Mutating a minibinder against a class I SAM-dependent methyltransferase

The target is a class I SAM-dependent methyltransferase from Planctomycetaceae, and the sequence used may be one domain of it. The binder has 74 residues. Every binding outcome here is inferred from computed structures, with nothing measured.

Target sequence: MNEYWEQRKDLNYYKQVNRWLQELTEYKSLIDVGSADTPVATFGEFESRTAINYLPFPQLGGVTCIQADWMETDLKADVITCLQVLEHFEADYLKRFVEKIFRSSRVAILSVPYLWPEGACEGHKQDPVNIQKFLQLTGREPERITIVKDGTRERLVSLFKGDL

Starting binder: VDPEVAAQLEAAVAILQKGEGIEIVEFPSDLLKQWFKLMRQLEDASPEDRREIRRQLRQVLREMVRQAREQSRQ

Computed backbone of the complex, before any changes:
């Protein structure tokens, strides 16, 4: 039983990510980087599904679950998602982390908190993030940008072309 | 990135979400591509050309806002 996901499954930004993943029907493999307790790796229509998280996390049916540091892996997929992860890194490490995502995928879907006040969430090192800062942090121009409101909190959800 | 252009983009998002309560603001992909193209042109532009490029950026932004508003009604 996953109480974390039961409280979050109706959030608009997961629906937005799932909508895009459902549109990507020509792709066969998905990796969710920084999956935590979410089943995002089960989204969309994919033949190969992987969830990777630095900390221990629940197993998911039909998903290869890996506890590892993304930066120490050599995994690749058609589509890589990385949701609400990057804001925990300092800018230089964030850039290297996301560049590995870009070079390891054909499509990357990223989300970060949008304009959350500095200090509002322990462990966040980037807040507030606006679109200009997000472009600077990732170093690339996304193909799609969505700003998604869930109650009083907003998230920036973007889709990028990867290097594969 | 030009601070004035960046501020206009953020103001547009705030109007749509905070002012009008639109929960999902998506910029149309073709307009977003045009926005980025104009931003790149602005970086290399002469002072004379920068004013015109900023005017075109404002026009693209107005159209992005119009289409985002229209999408929210569907």
């Amino acid at each position: 039983m996953n109480e974390y996901w039961e409280q979050r499954k109706d959030l608009n930004y997961y629906k937005q990510v799932n909508r895009w993943l459902q549109e990507l029907t020509e792709y066969k493999s998905l990796i969710d980087v920084g999956s935590a307790d979410t089943p995002v790796a089960t989204f969309g229509e994919f033949e190969s599904r992987t969830a990777i998280n630095y900390l221990p996390f629940p197993q998911l049916g039909g998903v290869t679950c890996i506890q590892a540091d993304w930066m120490e892996t050599d995994l690749k997929a058609d589509v890589i998602t990385c949701l609400q992860v990057l804001e925990h890194f300092e800018a230089d490490y964030l850039k290297r982390f996301v560049e590995k995502i870009f070079r390891s995928s054909r499509v990357a879907i990223l989300s970060v908190p949008y304009l959350w006040p500095e200090g509002a969430c322990e462990g966040h090192k980037q807040d507030p993030v606006n679109i200009q800062k997000f472009l600077q942090l990732t170093g690339r121009e996304p193909e799609r940008i969505t700003i998604v409101k869930d109650g009083t909190r907003e998230r920036l959800v973007s889709l990028f072309k990867g290097d594969l | 990135v030009d601070p004035e252009v960046a501020a206009q983009l953020e103001a547009a998002v705030a109007i749509l979400q905070k002012g009008e309560g639109i929960e999902i603001v998506e910029f149309p992909s073709d307009l977003l591509k045009q926005w980025f193209k104009l931003m790149r042109q602005l970086e290399d532009a002469s002072p004379e050309d920068r004013r015109e490029i900023r005017r075109q950026l404002r026009q693209v932004l107005r159209e992005m806002v119009r289409q985002a508003r229209e999408q929210s009604r569907q």

The site centers on a target strand running from Glu143 to Lys149. Around it lie Tyr114, Asn130, Glu141 and Pro142 in loops, Glu154 in a strand, and the helical residues Asn12, Gln16, Trp20, Ile131, Gln132 and Leu135. The binder pairs a short strand with the target's, backbone to backbone, and sets its first helix near Tyr114 and Ile131 and its second near Leu135 and Glu141. Each design mutates the template, the best binder so far, which is initially the starting sequence.

1. The V13I and F36W variant, set against the template, is predicted to be a roughly equivalent binder. In the binder's first helix, Ile13 keeps valine's contacts with target Tyr114 and Ile147 and adds Ile131. In the second helix, Trp36 covers target Leu135, Glu141 and Pro142 as phenylalanine does, reaches Ile145 and hydrogen-bonds to the Pro142 backbone. Binder Phe27 loses its backbone bond to target Ile145, which may offset these gains. The template stays.

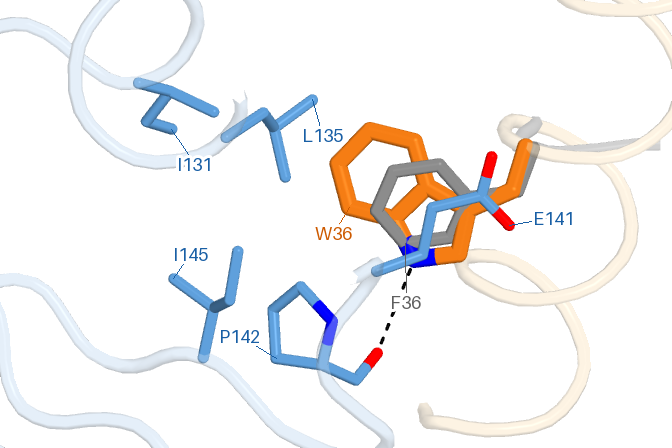
F36W beside target Leu135, Glu141, Pro142 and Ile145, with the old side chain gray, the new one orange and target residues blue. Each close-up shows one of several predicted models, with close polar atoms joined by dashes; the text follows the consensus of the predictions, so the two can differ.

2. Consider A6H with L32P, which is predicted to worsen binding greatly. Binder His6 adds a hydrogen bond to target Gln132, which alanine only rests against. Leu32 in the second helix lies on target Arg144 and Ile145, but Pro32 retains only Ile145. Proline lacks the amide hydrogen needed inside a helix, making it the likelier cause, though the pair is not separated. Neither is kept.

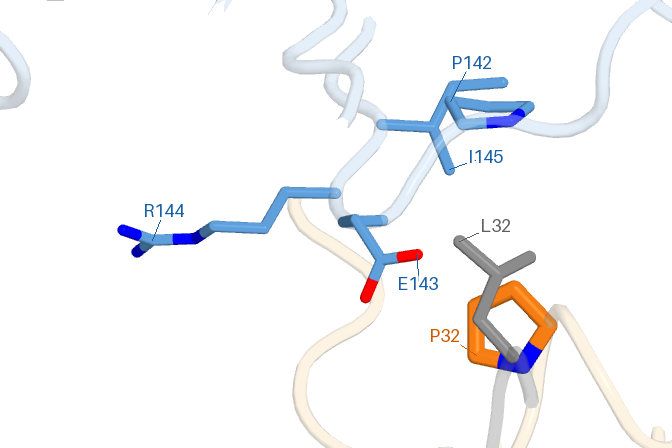
L32P with target Glu143, Arg144 and Ile145.

3. Q17Y with F36I in the binder, compared with the template, produces much looser predicted binding. Tyr17, in the first helix, gives up glutamine's hydrogen bond to the target Ile147 backbone and lies against Ile147, Lys149 and Glu154. Ile36 no longer reaches target Pro142, and binder Glu10 loses its hydrogen bonds to target Tyr114 and Ile131. Either mutation could be responsible, and both are dropped.

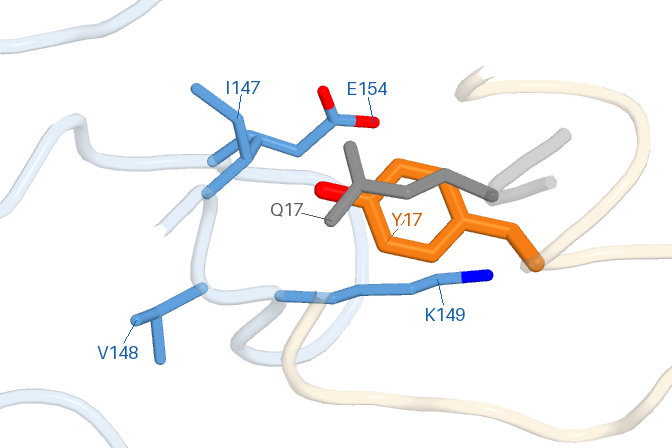
Q17Y with target Ile147, Lys149 and Glu154.

4. The F27Y and F36V variant is predicted to be a far weaker binder than the template. Tyr27, just past the binder's strand, preserves the backbone pairing with target Ile145 and adds contact with Ile131. Val36 touches only target Glu141, leaving Leu135 and Pro142, and the binder's Glu10 again loses its original hydrogen bonds. A short, branched side chain probably cannot cover the surface that the ring does. The template is unchanged.

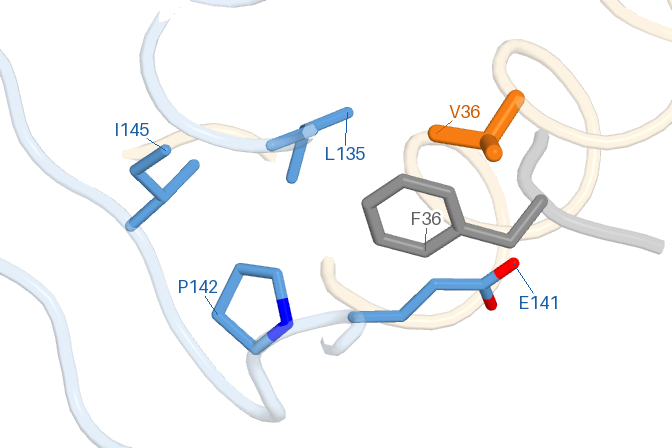
F36V with target Leu135, Glu141 and Pro142.

5. Consider V13E with V25A, which tends to worsen binding in the predictions. Binder Glu13 hydrogen-bonds to target Tyr114 and the Ile131 backbone, taking over the partners of binder Glu10, but leaves Ile147. Ala25 loses valine's backbone bond to target Ile147. Alanine could form that bond too, so its loss suggests a shifted or less stable binder strand. Both are discarded.

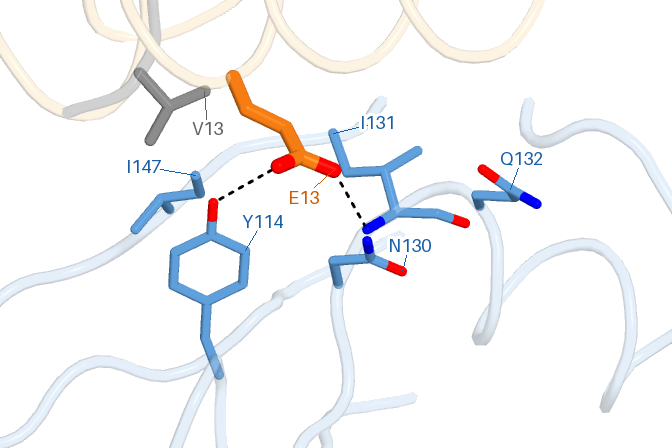
V13E with target Tyr114, Ile131 and Ile147.

6. V1H with E10D produces tighter predicted binding than the template. At the binder's N-terminus, His1 trades valine's contact with target Gln132 for a hydrogen bond to Glu141. Asp10, in the first helix, keeps the hydrogen bonds to target Tyr114 and the Ile131 backbone and now also nestles against both residues. The shorter acid may hold the helix closer with less flexibility, although this pair cannot assign the credit. The design becomes the template.

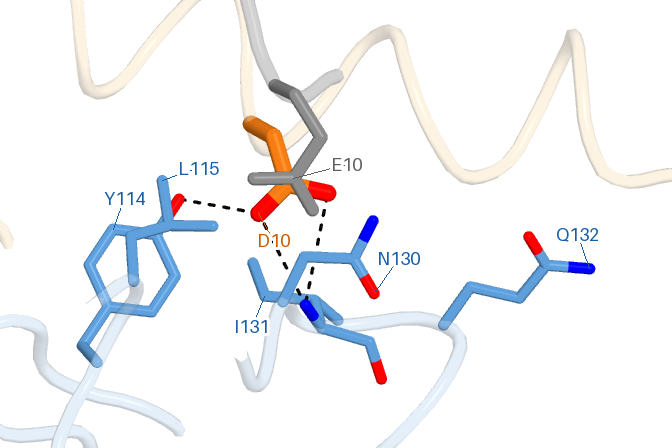
E10D with target Tyr114, Asn130 and Ile131.

7. The P3K and I24V variant, set against the new template, is predicted to bind about equally well. Binder position 3 only grazes target Gln132 as either proline or lysine. In the binder's strand, Val24 settles against target Val148, which isoleucine merely brushes. Binder His1 loses its hydrogen bond to target Glu141 without apparent cost. The template stays.

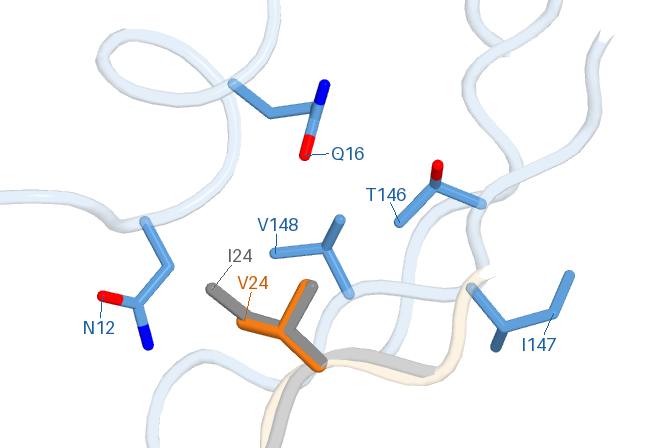
I24V with target Thr146, Ile147 and Val148.

8. Consider D10F with E26W, which is expected to worsen binding severely. The complex cannot be modelled with confidence, so the new contacts are unknown. In the template, binder Asp10 bonds to target Tyr114 and Ile131, while Glu26 in the binder's strand forms salt bridges with target Arg19 and Arg144. Aromatic rings plausibly suit neither polar setting. Both are dropped.

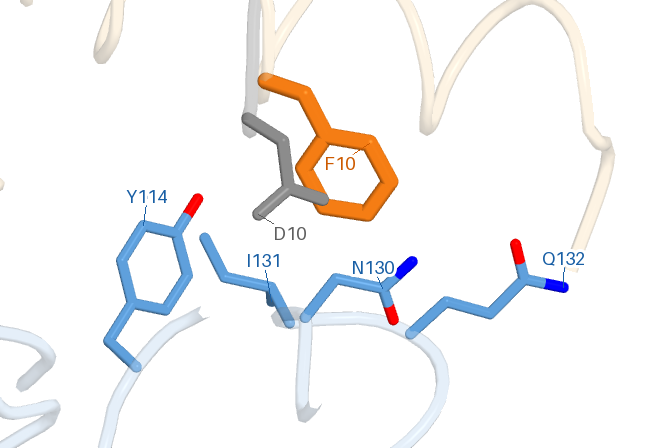
D10F with target Tyr114, Asn130 and Ile131.

9. H1D with E26D, compared with the template, gives roughly equivalent predicted binding. Binder Asp1 has no lasting target contact, so the histidine's bond to target Glu141 is gone. Asp26 loses both arginine salt bridges and hydrogen-bonds to target Thr146 instead. These interactions appear dispensable, which hints that Asp10 matters more than His1 in design 6. The template is retained.

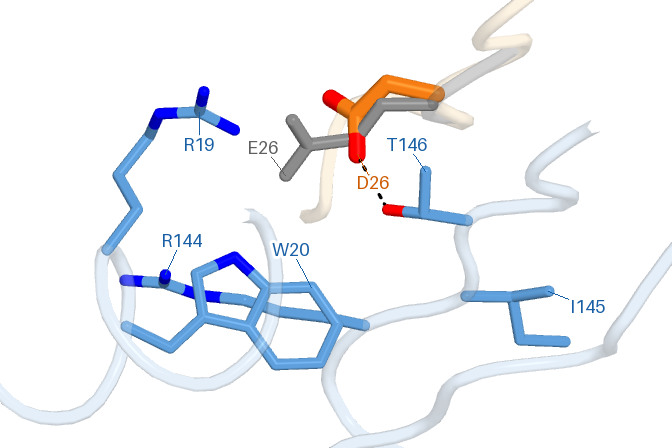
E26D with target Arg19, Arg144 and Thr146.

10. The V13A and E23M variant is predicted to be a weaker binder than the template. Binder Ala13 scarcely reaches target Tyr114 and Ile147, both of which valine contacts. Met23, in the loop before the binder's strand, keeps the backbone bond to target Lys149 and adds packing against it. Lost hydrophobic contact at position 13 is a plausible cause, though removing an acid near the lysine may also count. Neither is kept.

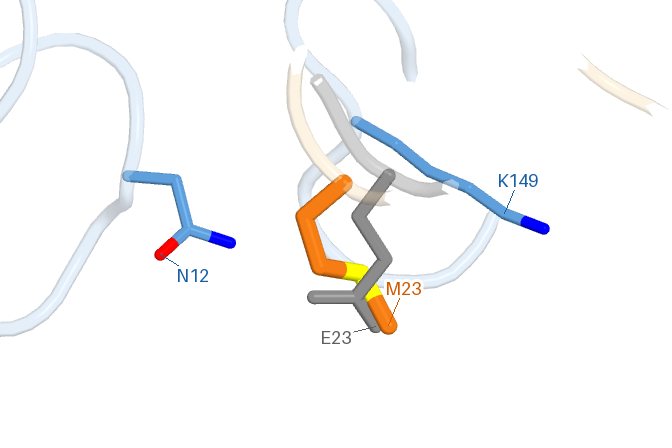
E23M with target Asn12 and Lys149.

11. Consider L9A with E26D, which tends to leave predicted binding alone. Ala9 in the binder's first helix loses leucine's contact with target Ile131, and Asp26 again exchanges the salt bridges for a bond to target Thr146. Binder Asp10 moves from the target Ile131 backbone to Asn130 while holding Tyr114. Leu9 therefore seems to contribute little. The template stays.

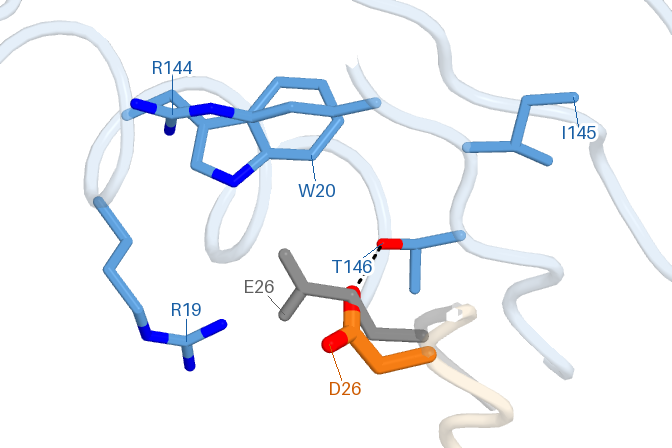
E26D with target Arg19, Arg144 and Thr146.

12. V13L with E26R produces far looser predicted binding than the template. Binder Leu13 meets the same target residues as valine, Tyr114 and Ile147, although binder Gln17 loses its bond to the Ile147 backbone. Arg26 hydrogen-bonds to target Gln16 but puts a positive charge close to Arg19. Since losing the salt bridges is tolerated elsewhere, repulsion is the likelier problem, with a poor leucine fit also possible. Both are discarded.

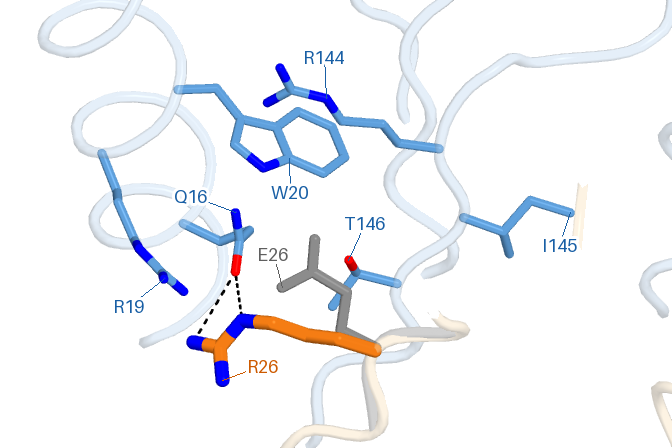
E26R with target Gln16, Arg19 and Arg144.

13. The P3K and F36L variant, set against the template, is predicted to be a weaker binder. Binder Lys3 makes no consistent target contact and is tolerated in design 7, which points to position 36. Leu36 keeps target Leu135 and Glu141 but misses Pro142, as isoleucine and valine do. An aromatic ring seems needed to span this patch. The template is unchanged.

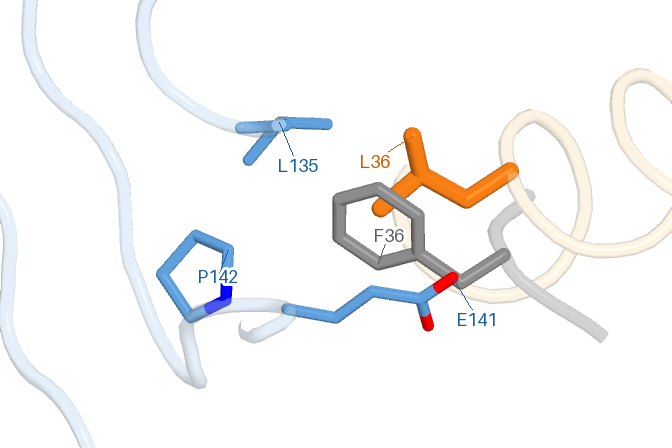
F36L with target Leu135, Glu141 and Pro142.

14. Consider L9I with S29Y, which is predicted to worsen binding. Binder Ile9 retains the contact with target Ile131. Early in the second helix, Tyr29 lies against target Glu143 and hydrogen-bonds to it, where serine hardly touches. Binder Asp10 slips off target Ile131 and His1 loses its bond to Glu141, but both changes occur harmlessly in design 11, so the contacts do not explain this result. Neither mutation is kept.

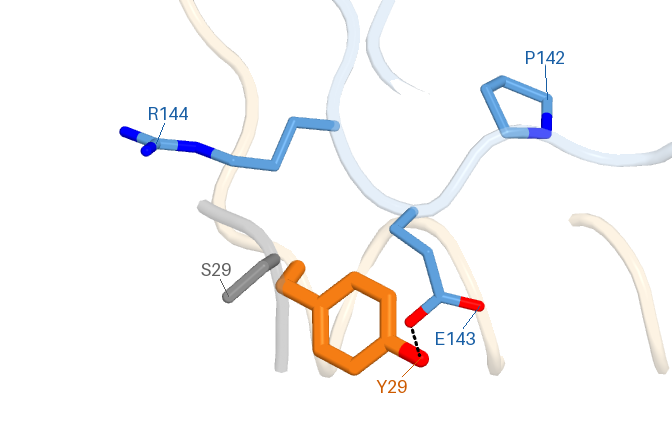
S29Y with target Glu143 and Arg144.

15. V13Y with E26Q, compared with the template, gives about equivalent predicted binding. Binder Tyr13 maintains contact with target Tyr114 and Ile147 and extends to hydrogen-bond with Glu154, while binder Gln17 loses its bond to the Ile147 backbone. Gln26 replaces the salt bridges with a hydrogen bond to target Arg19. Position 13 apparently has room for a ring, and position 26 can be neutral. The template stays.

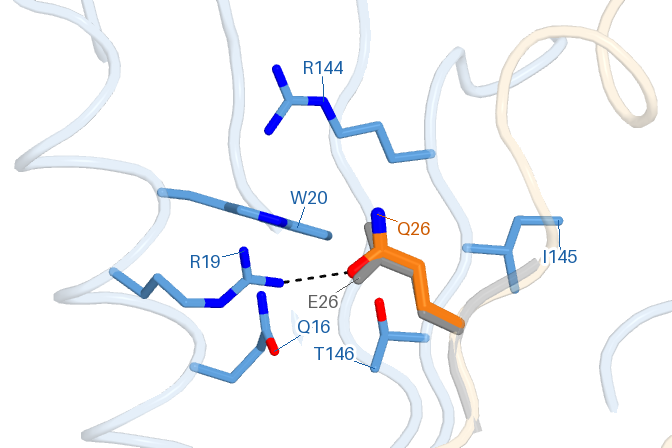
E26Q with target Arg19, Arg144 and Thr146.

16. The D10W and I24P variant is predicted to be a far weaker binder than the template. No reliable binding arrangement emerges. Tryptophan replaces the small acid that bonds to target Tyr114 and Ile131. Binder Ile24 only skims the target, but proline there could distort the strand that pairs with it. Either might suffice, and both are dropped.

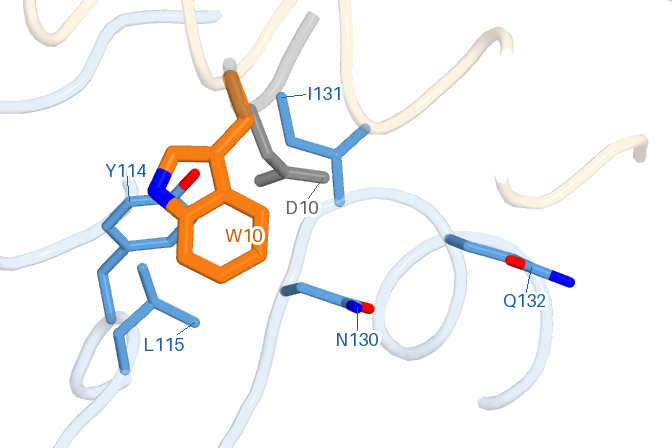
D10W with target Tyr114, Asn130 and Ile131.

17. Consider D10L with E26D, which is expected to worsen binding sharply. Binder Leu10 touches only target Leu115, losing aspartate's hydrogen bonds and packing, and Asp26 sits loosely near target Ile145 and Thr146. Because E26D is tolerated in designs 9 and 11, D10L probably carries the loss. The backbone amide and tyrosine hydroxyl here appear to need a polar partner. The template is retained.

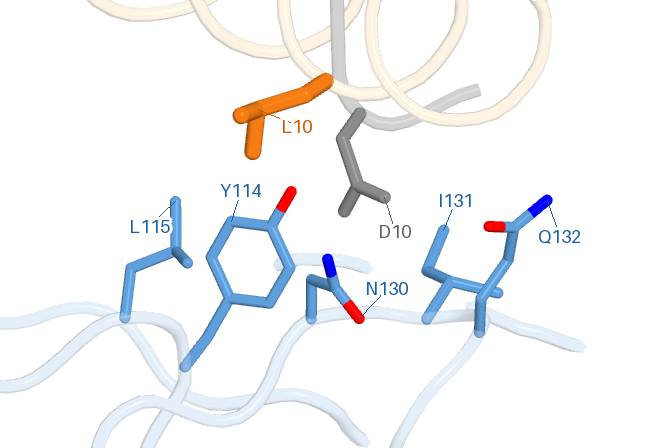
D10L with target Tyr114, Leu115, Asn130 and Ile131.

18. Q17I with S29P produces tighter predicted binding than the template. Binder Ile17 exchanges glutamine's hydrogen bond to the target Ile147 backbone for packing against Ile147, Lys149 and Glu154. Tyrosine reaches the same residues in design 3, but alongside F36I, so the two cannot be ranked. Pro29 rests on target Arg144, which serine only brushes, and proline is often well accommodated at the start of a helix. The contributions are not separated, and both mutations enter the template.

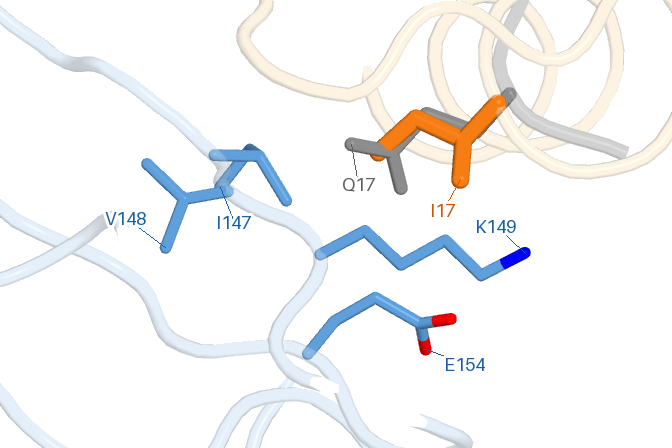
Q17I with target Ile147, Lys149 and Glu154.

Design 18 is the best overall. It carries V1H, E10D, Q17I and S29P, has a confidently modelled interface, and is predicted to bind far better than the starting sequence.

Final binder: HDPEVAAQLDAAVAILIKGEGIEIVEFPPDLLKQWFKLMRQLEDASPEDRREIRRQLRQVLREMVRQAREQSRQ

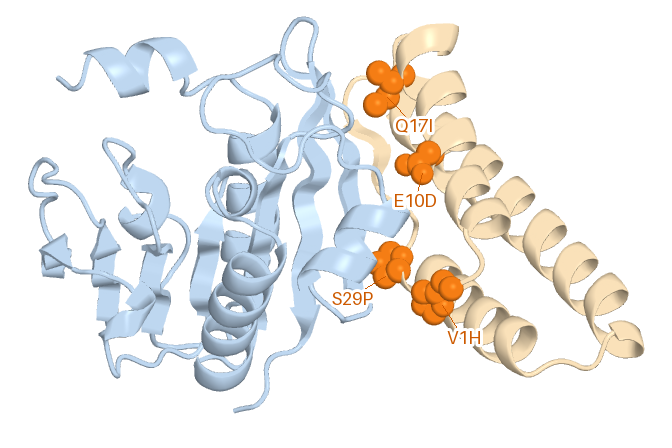
The final complex, with the target pale blue, the binder pale orange and the side chains that differ from the start as orange spheres.

The predictions favor a binder that pairs its backbone at positions 23, 25 and 27 with target Lys149, Ile147 and Ile145, and supports that pairing from both helices. Position 10 suits an acid, with aspartate in the best designs, facing target Tyr114 and the Ile131 backbone. Position 36 suits phenylalanine or tryptophan across target Leu135, Glu141 and Pro142. Position 13 takes valine, isoleucine or tyrosine against target Tyr114 and Ile147. Ile17 and Pro29 are favored as a pair, with Leu32 retained against target Arg144 and Ile145. Position 26 accepts glutamate, aspartate or glutamine, while positions 1, 3 and 9 appear more forgiving.

With the caution that every mutation is tested alongside another, the predictions disfavor hydrophobic residues at binder position 10, aliphatic residues at 36, alanine at 13 or 25, proline at 24 or 32, and a positive charge at 26 beside the target's arginines.